Our target is a metal-dependent transcriptional regulator from Bacillaceae: MLTSVMKQYMKHIYLLADPTDQVIPLQVANALGVYPSAVSRMTRKLADYGLIKYEHYRNLRLTKEGKQLGQTLVKHH

We start from this minibinder: SLKEELERTVKRIDKLEAAYEARKAAAGEADDDDDEGADAKEKDPTLQALNFLYVRIYYLKTQLEKAAQ

The two are predicted to dock like this:
């Protein structure tokens, strides 16, 4: 079950992702006003849910499921 | 080289994250990954080191991309 905070992260990640679905964690931290360490812990949870994935050098990319969720969340505010 | 510095930084982050999680698990602390909500200085020394490294890894990635252009 997704928490309210997890949904908030997915909304921002969706909006910040580049055209290849890659997301910069430091941008997420700045957008949410939180420490990068908080972002790192939350993105691990989101990856466990299959909504993002880690690539080489700790790069983050939206999964298909993550994009669909993010689009839905943005549509609902 | 920039790539070697990036690889070392990734390994350092991995080690510090593992150490932090092991310490939290040993202390029996529940999952409390709540948003801090502010840019206040983090008091945990391990998280302070990690936060510096997260900025550094971004910088190194940016420099590596510039060198590849």
């Amino acid at each position: 079950m997704l928490t309210s905070v997890m949904k908030q992260y997915m909304k921002h990640i969706y909006l910040l992702a580049d055209p290849t679905d890659q997301v910069i964690p430091l941008q997420v931290a700045n957008a949410l006003g939180v420490y990068p360490s908080a972002v790192s812990r939350m993105t691990r949870k989101l990856a466990d849910y299959g909504l993002i994935k880690y690539e080489h050098y700790r790069n983050l990319r939206l999964t298909k499921e993550g994009k669909q969720l993010g689009q839905t969340l943005v549509k609902h505010h | 080289s920039l790539k070697e510095e990036l690889e070392r930084t990734v390994k350092r982050i991995d080690k510090l994250e593992a150490a932090y999680e092991a310490r939290k698990a040993a202390a029996g602390e529940a999952d409390d990954d709540d948003d801090e909500g502010a840019d206040a200085k983090e008091k945990d020394p391990t998280l302070q080191a990690l936060n510096f490294l997260y900025v550094r890894i971004y910088y190194l990635k940016t420099q590596l991309e510039k060198a590849a252009q």

The site spans the target's Y35, P36 and S37, its basic R41, R44 and K45, a greasy patch at I24 and L26, and Y57 through N59. Every structure and binding effect here comes from computation, not measurement. Each mutant is built on the best design so far, the template.

## Mutant 1

We change K to A at position 24, away from the interface, and K to Q at 61, where lysine hydrogen-bonds to target N59 and the Y57 backbone. With these changes, predicted affinity falls. Glutamine keeps the N59 bond but loses the backbone one, though either change could be responsible.

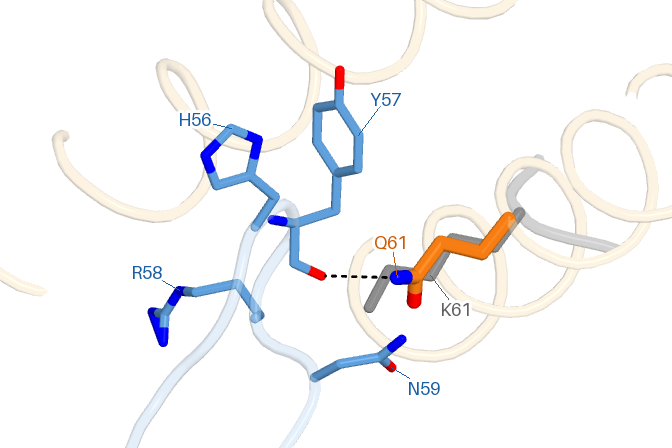
K to Q at 61 beside target Y57 and N59, with the old side chain gray, the new orange and the target blue. Here and below, any dashes link polar atoms that lie close in one sampled model; the description keeps to bonds found in a majority of the models.

## Mutant 2

Next come A to E at 38, K to R at 41 and E to Q at 42, all originally making backbone bonds to target G33 or Y35. With these introduced, modelled affinity rises, and this becomes the template. E38 forms a salt bridge with target R41, and Q42 bonds to target S37. These gains plausibly outweigh the binder's new arginine sitting near that same R41.

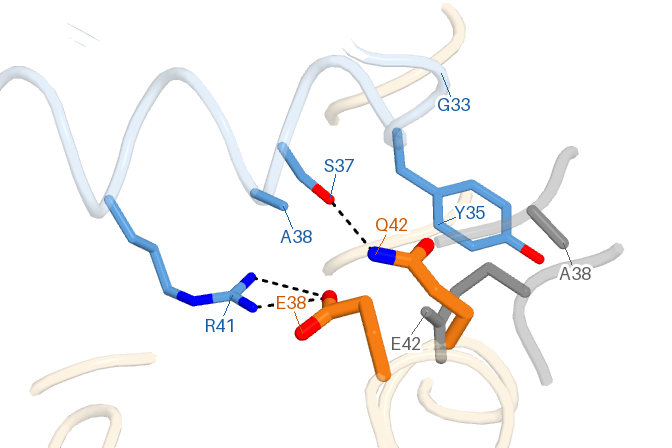
E to Q at 42 and A to E at 38, with target Y35, S37 and R41.

## Mutant 3

We try L to D at 6, E to D at 21 and D to E at 39. The originals respectively rest on target Y57, graze R41 and bond to Y35. All told, this mutant is predicted to bind far more weakly. D21 pairs with target R41 and R44, but both aromatic contacts vanish, apparently the greater cost.

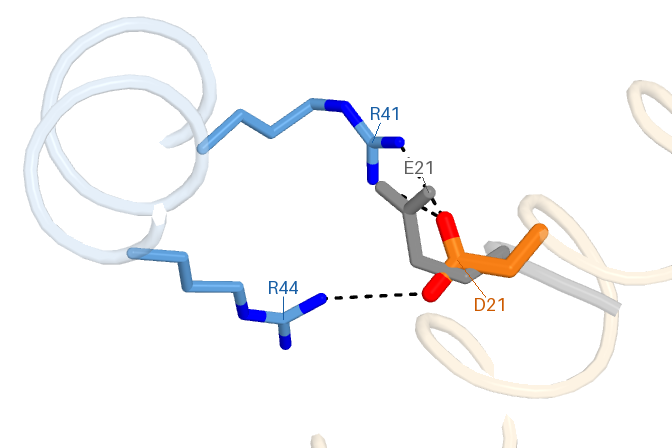
E to D at 21, with target R41 and R44.

## Mutant 4

Now take E to Y at 38 and Q to Y at 42, replacing the partners of target R41 and S37. The mutant probably binds much less strongly, the model says. Both rings lie against target Y35, but that seems poor compensation for the lost salt bridge and hydrogen bond.

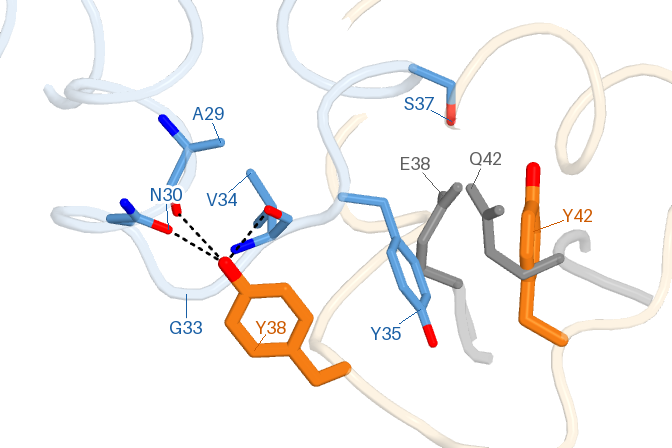
Tyrosines at 38 and 42 near target V34 and Y35, with the old binder overlaid on the new pose.

## Mutant 5

We change E to L at 38, L to D at 47 and K to R at 61, which touch target R41, S37 and Y57 respectively. Per the model, this severely impairs recognition. L38 moves to target V5, and R61 retains only the N59 bond. D47 pairs with target R41, so relocating the acid appears insufficient here.

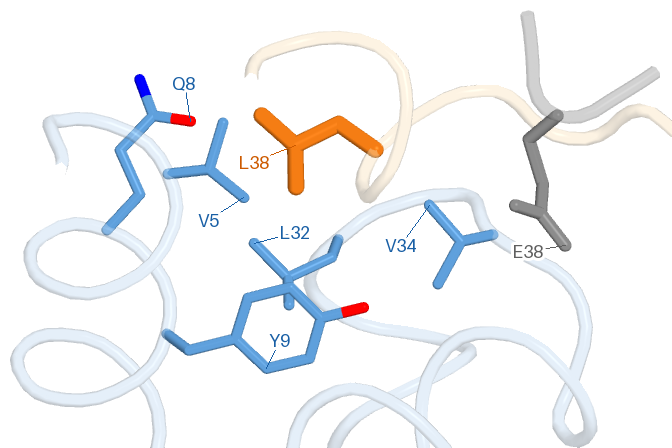
E to L at 38 near target V5 and V34, with the old binder overlaid on the new pose.

## Mutant 6

Here we have V to T at 10, Q to E at 42 and F to L at 52. Valine touches target Y57 and R58, glutamine Y35 and S37, and phenylalanine nothing consistently. In predicted binding, the advantage goes to the template. T10 leaves target Y57. E42 keeps glutamine's contacts, but its charge may unsettle the neighbouring acids, since E38 loses its salt bridge and D39 its hydrogen bond.

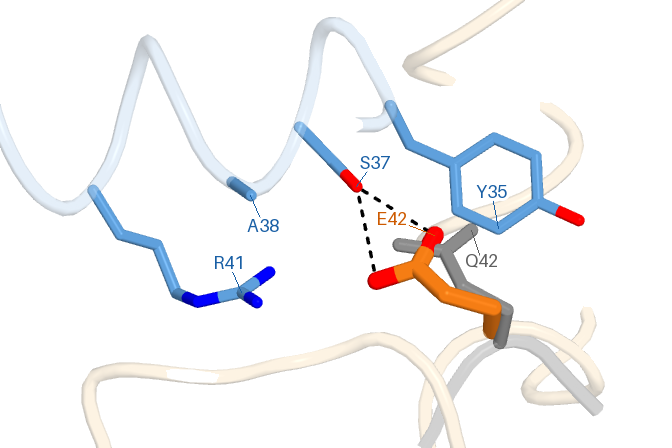
Q to E at 42, with target Y35, S37 and R41.

## Mutant 7

We make V to A at 10, E to Y at 38 and N to D at 51. Valine meets target Y57 and R58, glutamate R41, and asparagine bonds to S37, backbone included. With these changes, predicted affinity plummets. No reliable pose emerges, so we can only suspect that disturbing three anchors is too much.

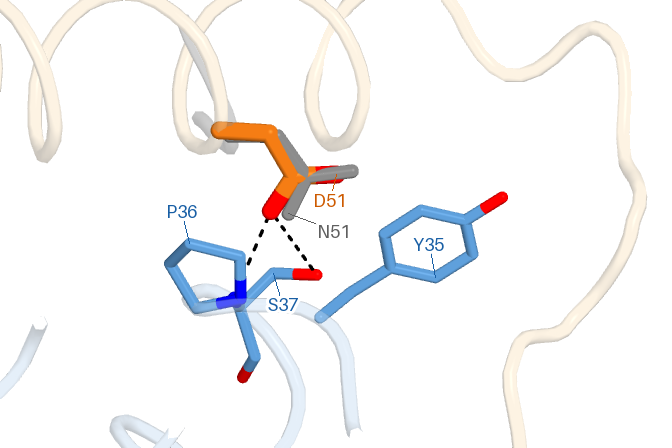
N to D at 51, with target Y35, P36 and S37.

## Mutant 8

Consider K to N at 3, which brushes target Y57, and D to K at 31, which pairs with target K45. With these introduced, computed affinity drops steeply. The model cannot place the binder with confidence, but repulsion between the two lysines is a reasonable guess.

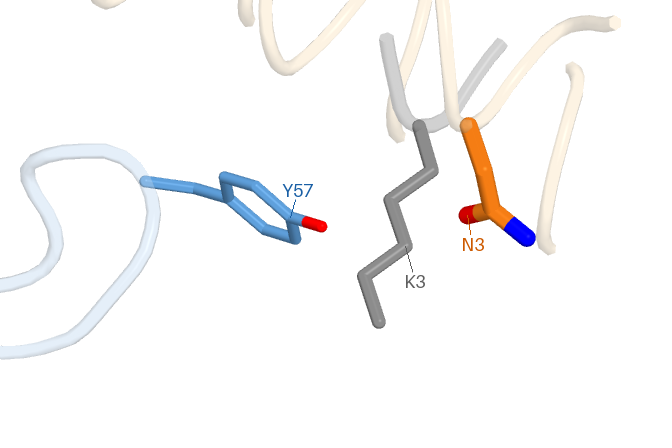
K to N at 3, with target Y57.

## Mutant 9

We revisit V to T at 10 and Q to E at 42, adding R to K at 41. The originals sit by target Y57, S37 and R41 respectively. Overall, this mutant is expected to bind more weakly. Lysine preserves the like-charge encounter, and binder E38 and D39 again lose their bonds, casting suspicion on the two changes shared with mutant 6.

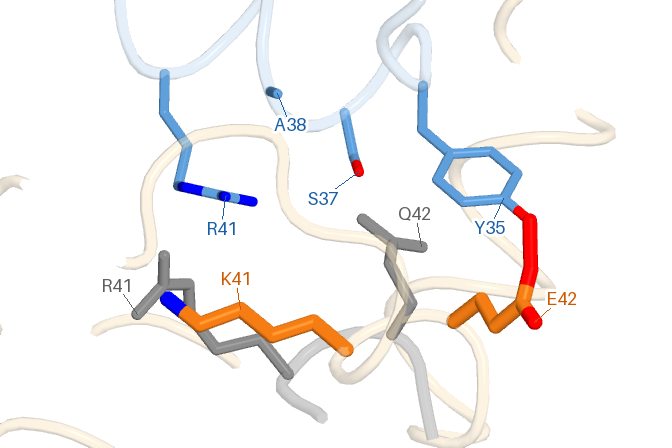
Q to E at 42 and R to K at 41, with target Y35, S37 and R41.

## Mutant 10

We pair Y to L at 54 with K to Q at 61. Tyrosine covers target P36 and bonds to S40 and R58, while lysine bonds to Y57 and N59. The prediction is that this mutant binds more strongly, making it our template. L54 nestles against target P36 and S37, and Q61 holds Y57 and N59. Snug nonpolar packing may matter more than the lost bonds. Q61 also appeared in the weaker mutant 1, which hints at leucine's role without isolating it.

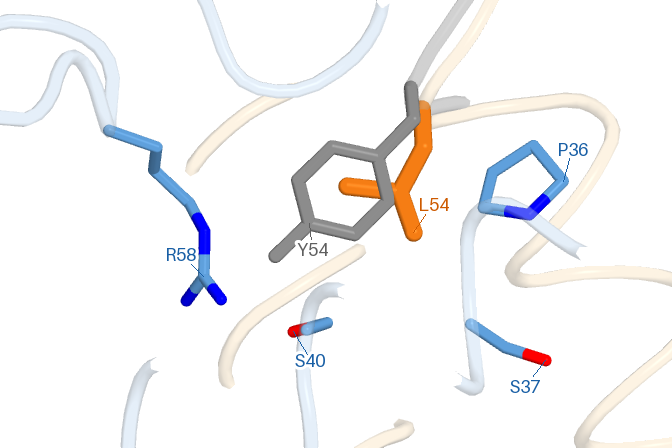
Y to L at 54, with target P36, S37, S40 and R58.

## Mutant 11

Now come L to I at 6, D to Y at 34 and L to M at 47. The first leucine rests on target Y57, while the other two residues skim V5 and S37. Per the model, recognition suffers badly. Y34 reaches target M42, but I6 leaves Y57 and binder D32 loses its salt bridge, suggesting that both leucine's shape and the loop's acidity matter.

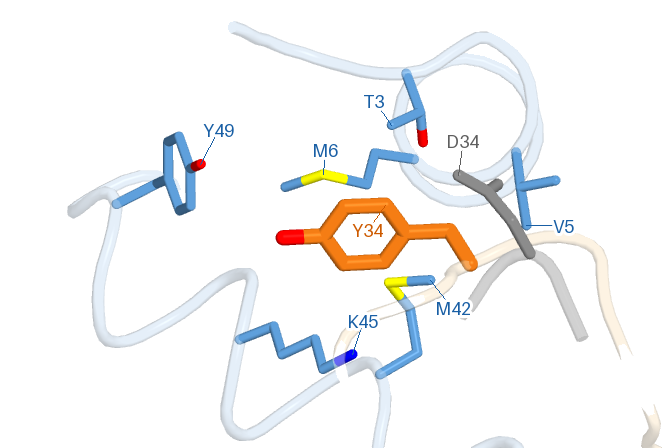
D to Y at 34, with target V5, M42 and K45.

## Mutant 12

We try R to N at 41, near the target's own R41, with L to V at 47 and L to F at 50, both grazing target S37. Predicted binding heavily favors the template. No dependable pose results, and those marginal contacts don't explain why.

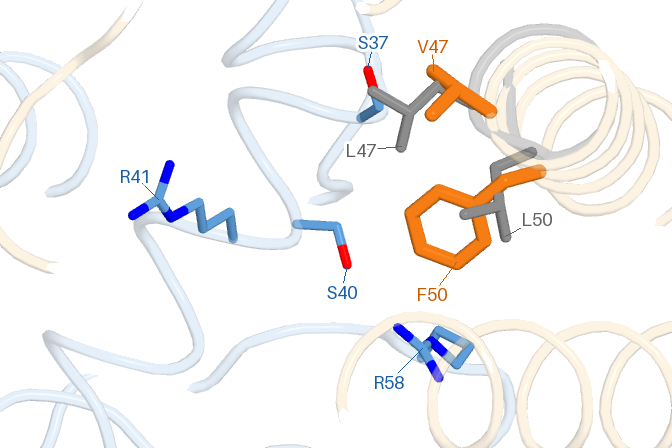
L to F at 50 and L to V at 47, with target S37 and R41.

## Mutant 13

Take I to A at 13 and D to S at 14, which hold target R58 through packing and charge. With these changes, modelled affinity falls sharply. Both smaller residues face target Y57 instead, and binder V10 and E17 also release R58. The cradle around that arginine seems to work as a unit.

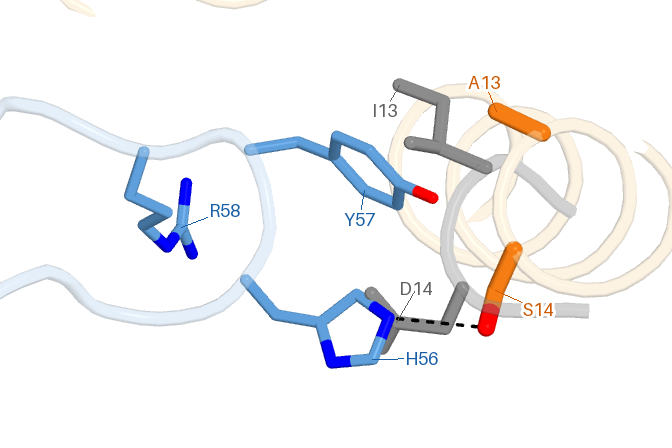
D to S at 14 and I to A at 13, with target Y57 and R58.

## Mutant 14

We change D to A at 39, which bonds to target Y35, and L to V at 50, at the fringe of target S37. With these introduced, predicted affinity declines. Valine still only skims S37, so alanine's missing hydrogen bond is the likelier cause.

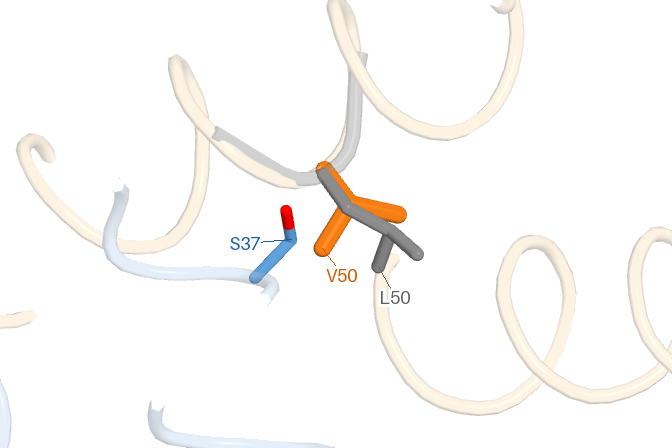
L to V at 50, with target S37.

## Mutant 15

Next are D to S at 32, paired with target R41, and Y to H at 58, lying on target I24 and L26. All told, predicted binding is about the same. Histidine covers the same patch, so a smaller ring seems adequate. The loop loses salt bridges to target R41 and K45, and the contacts don't explain why that is tolerated.

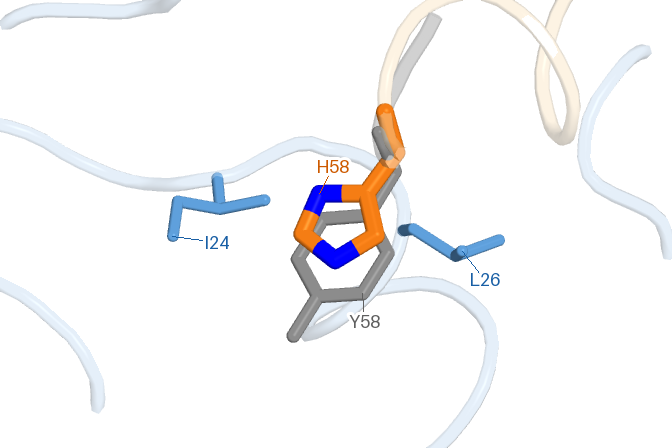
Y to H at 58, with target I24 and L26.

## Mutant 16

We make L to K at 47, L to E at 54 and Q to N at 61. The originals graze target R41, cover P36 and bond to N59, respectively. This mutant is predicted to bind far less strongly. E54 gains bonds to target S40 and R58, but K47 crowds R41 with positive charge and N61 loses N59. Repulsion and a charge against proline could both contribute.

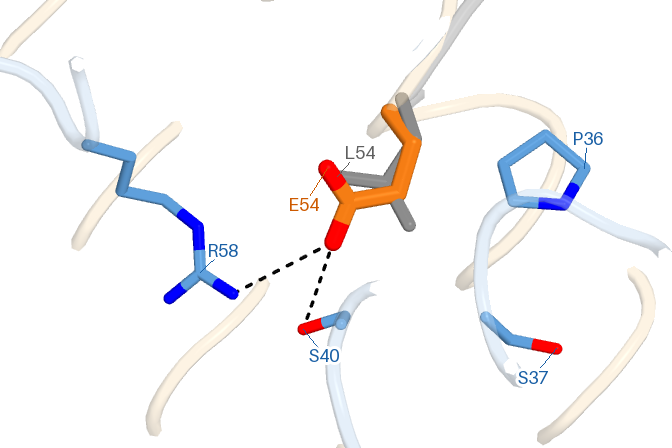
L to E at 54, with target P36, S40 and R58.

The best design overall is mutant 10, carrying E38, R41, Q42, L54 and Q61, and predicted to bind far better than the start: SLKEELERTVKRIDKLEAAYEARKAAAGEADDDDDEGEDARQKDPTLQALNFLLVRIYYLQTQLEKAAQ

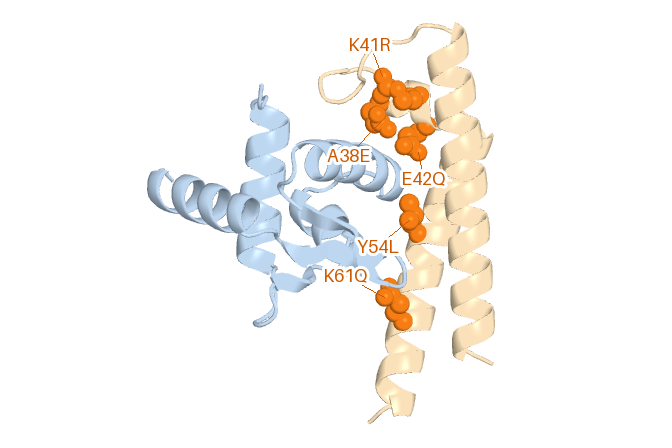
The final complex, target pale blue and binder pale orange, with changed side chains as orange spheres.

So what does this target want? Bearing in mind that the changes came in groups, the predictions favor nonpolar binder residues at 6, 10 and 13 against target Y57 and R58, with acids at 14 and 17 securing the arginine. They favor an acidic loop near target K45, and E38 opposite target R41.

Around target Y35 to S37, they prefer hydrogen bonding from binder D39, Q42 and N51, with leucine packing at 54. A ring at 58 suits the greasy patch, and Q61 serves target N59. They argue against adding positive charge at 31 or 47, replacing E38 with a bulky neutral residue, and trading established packing for extra salt bridges.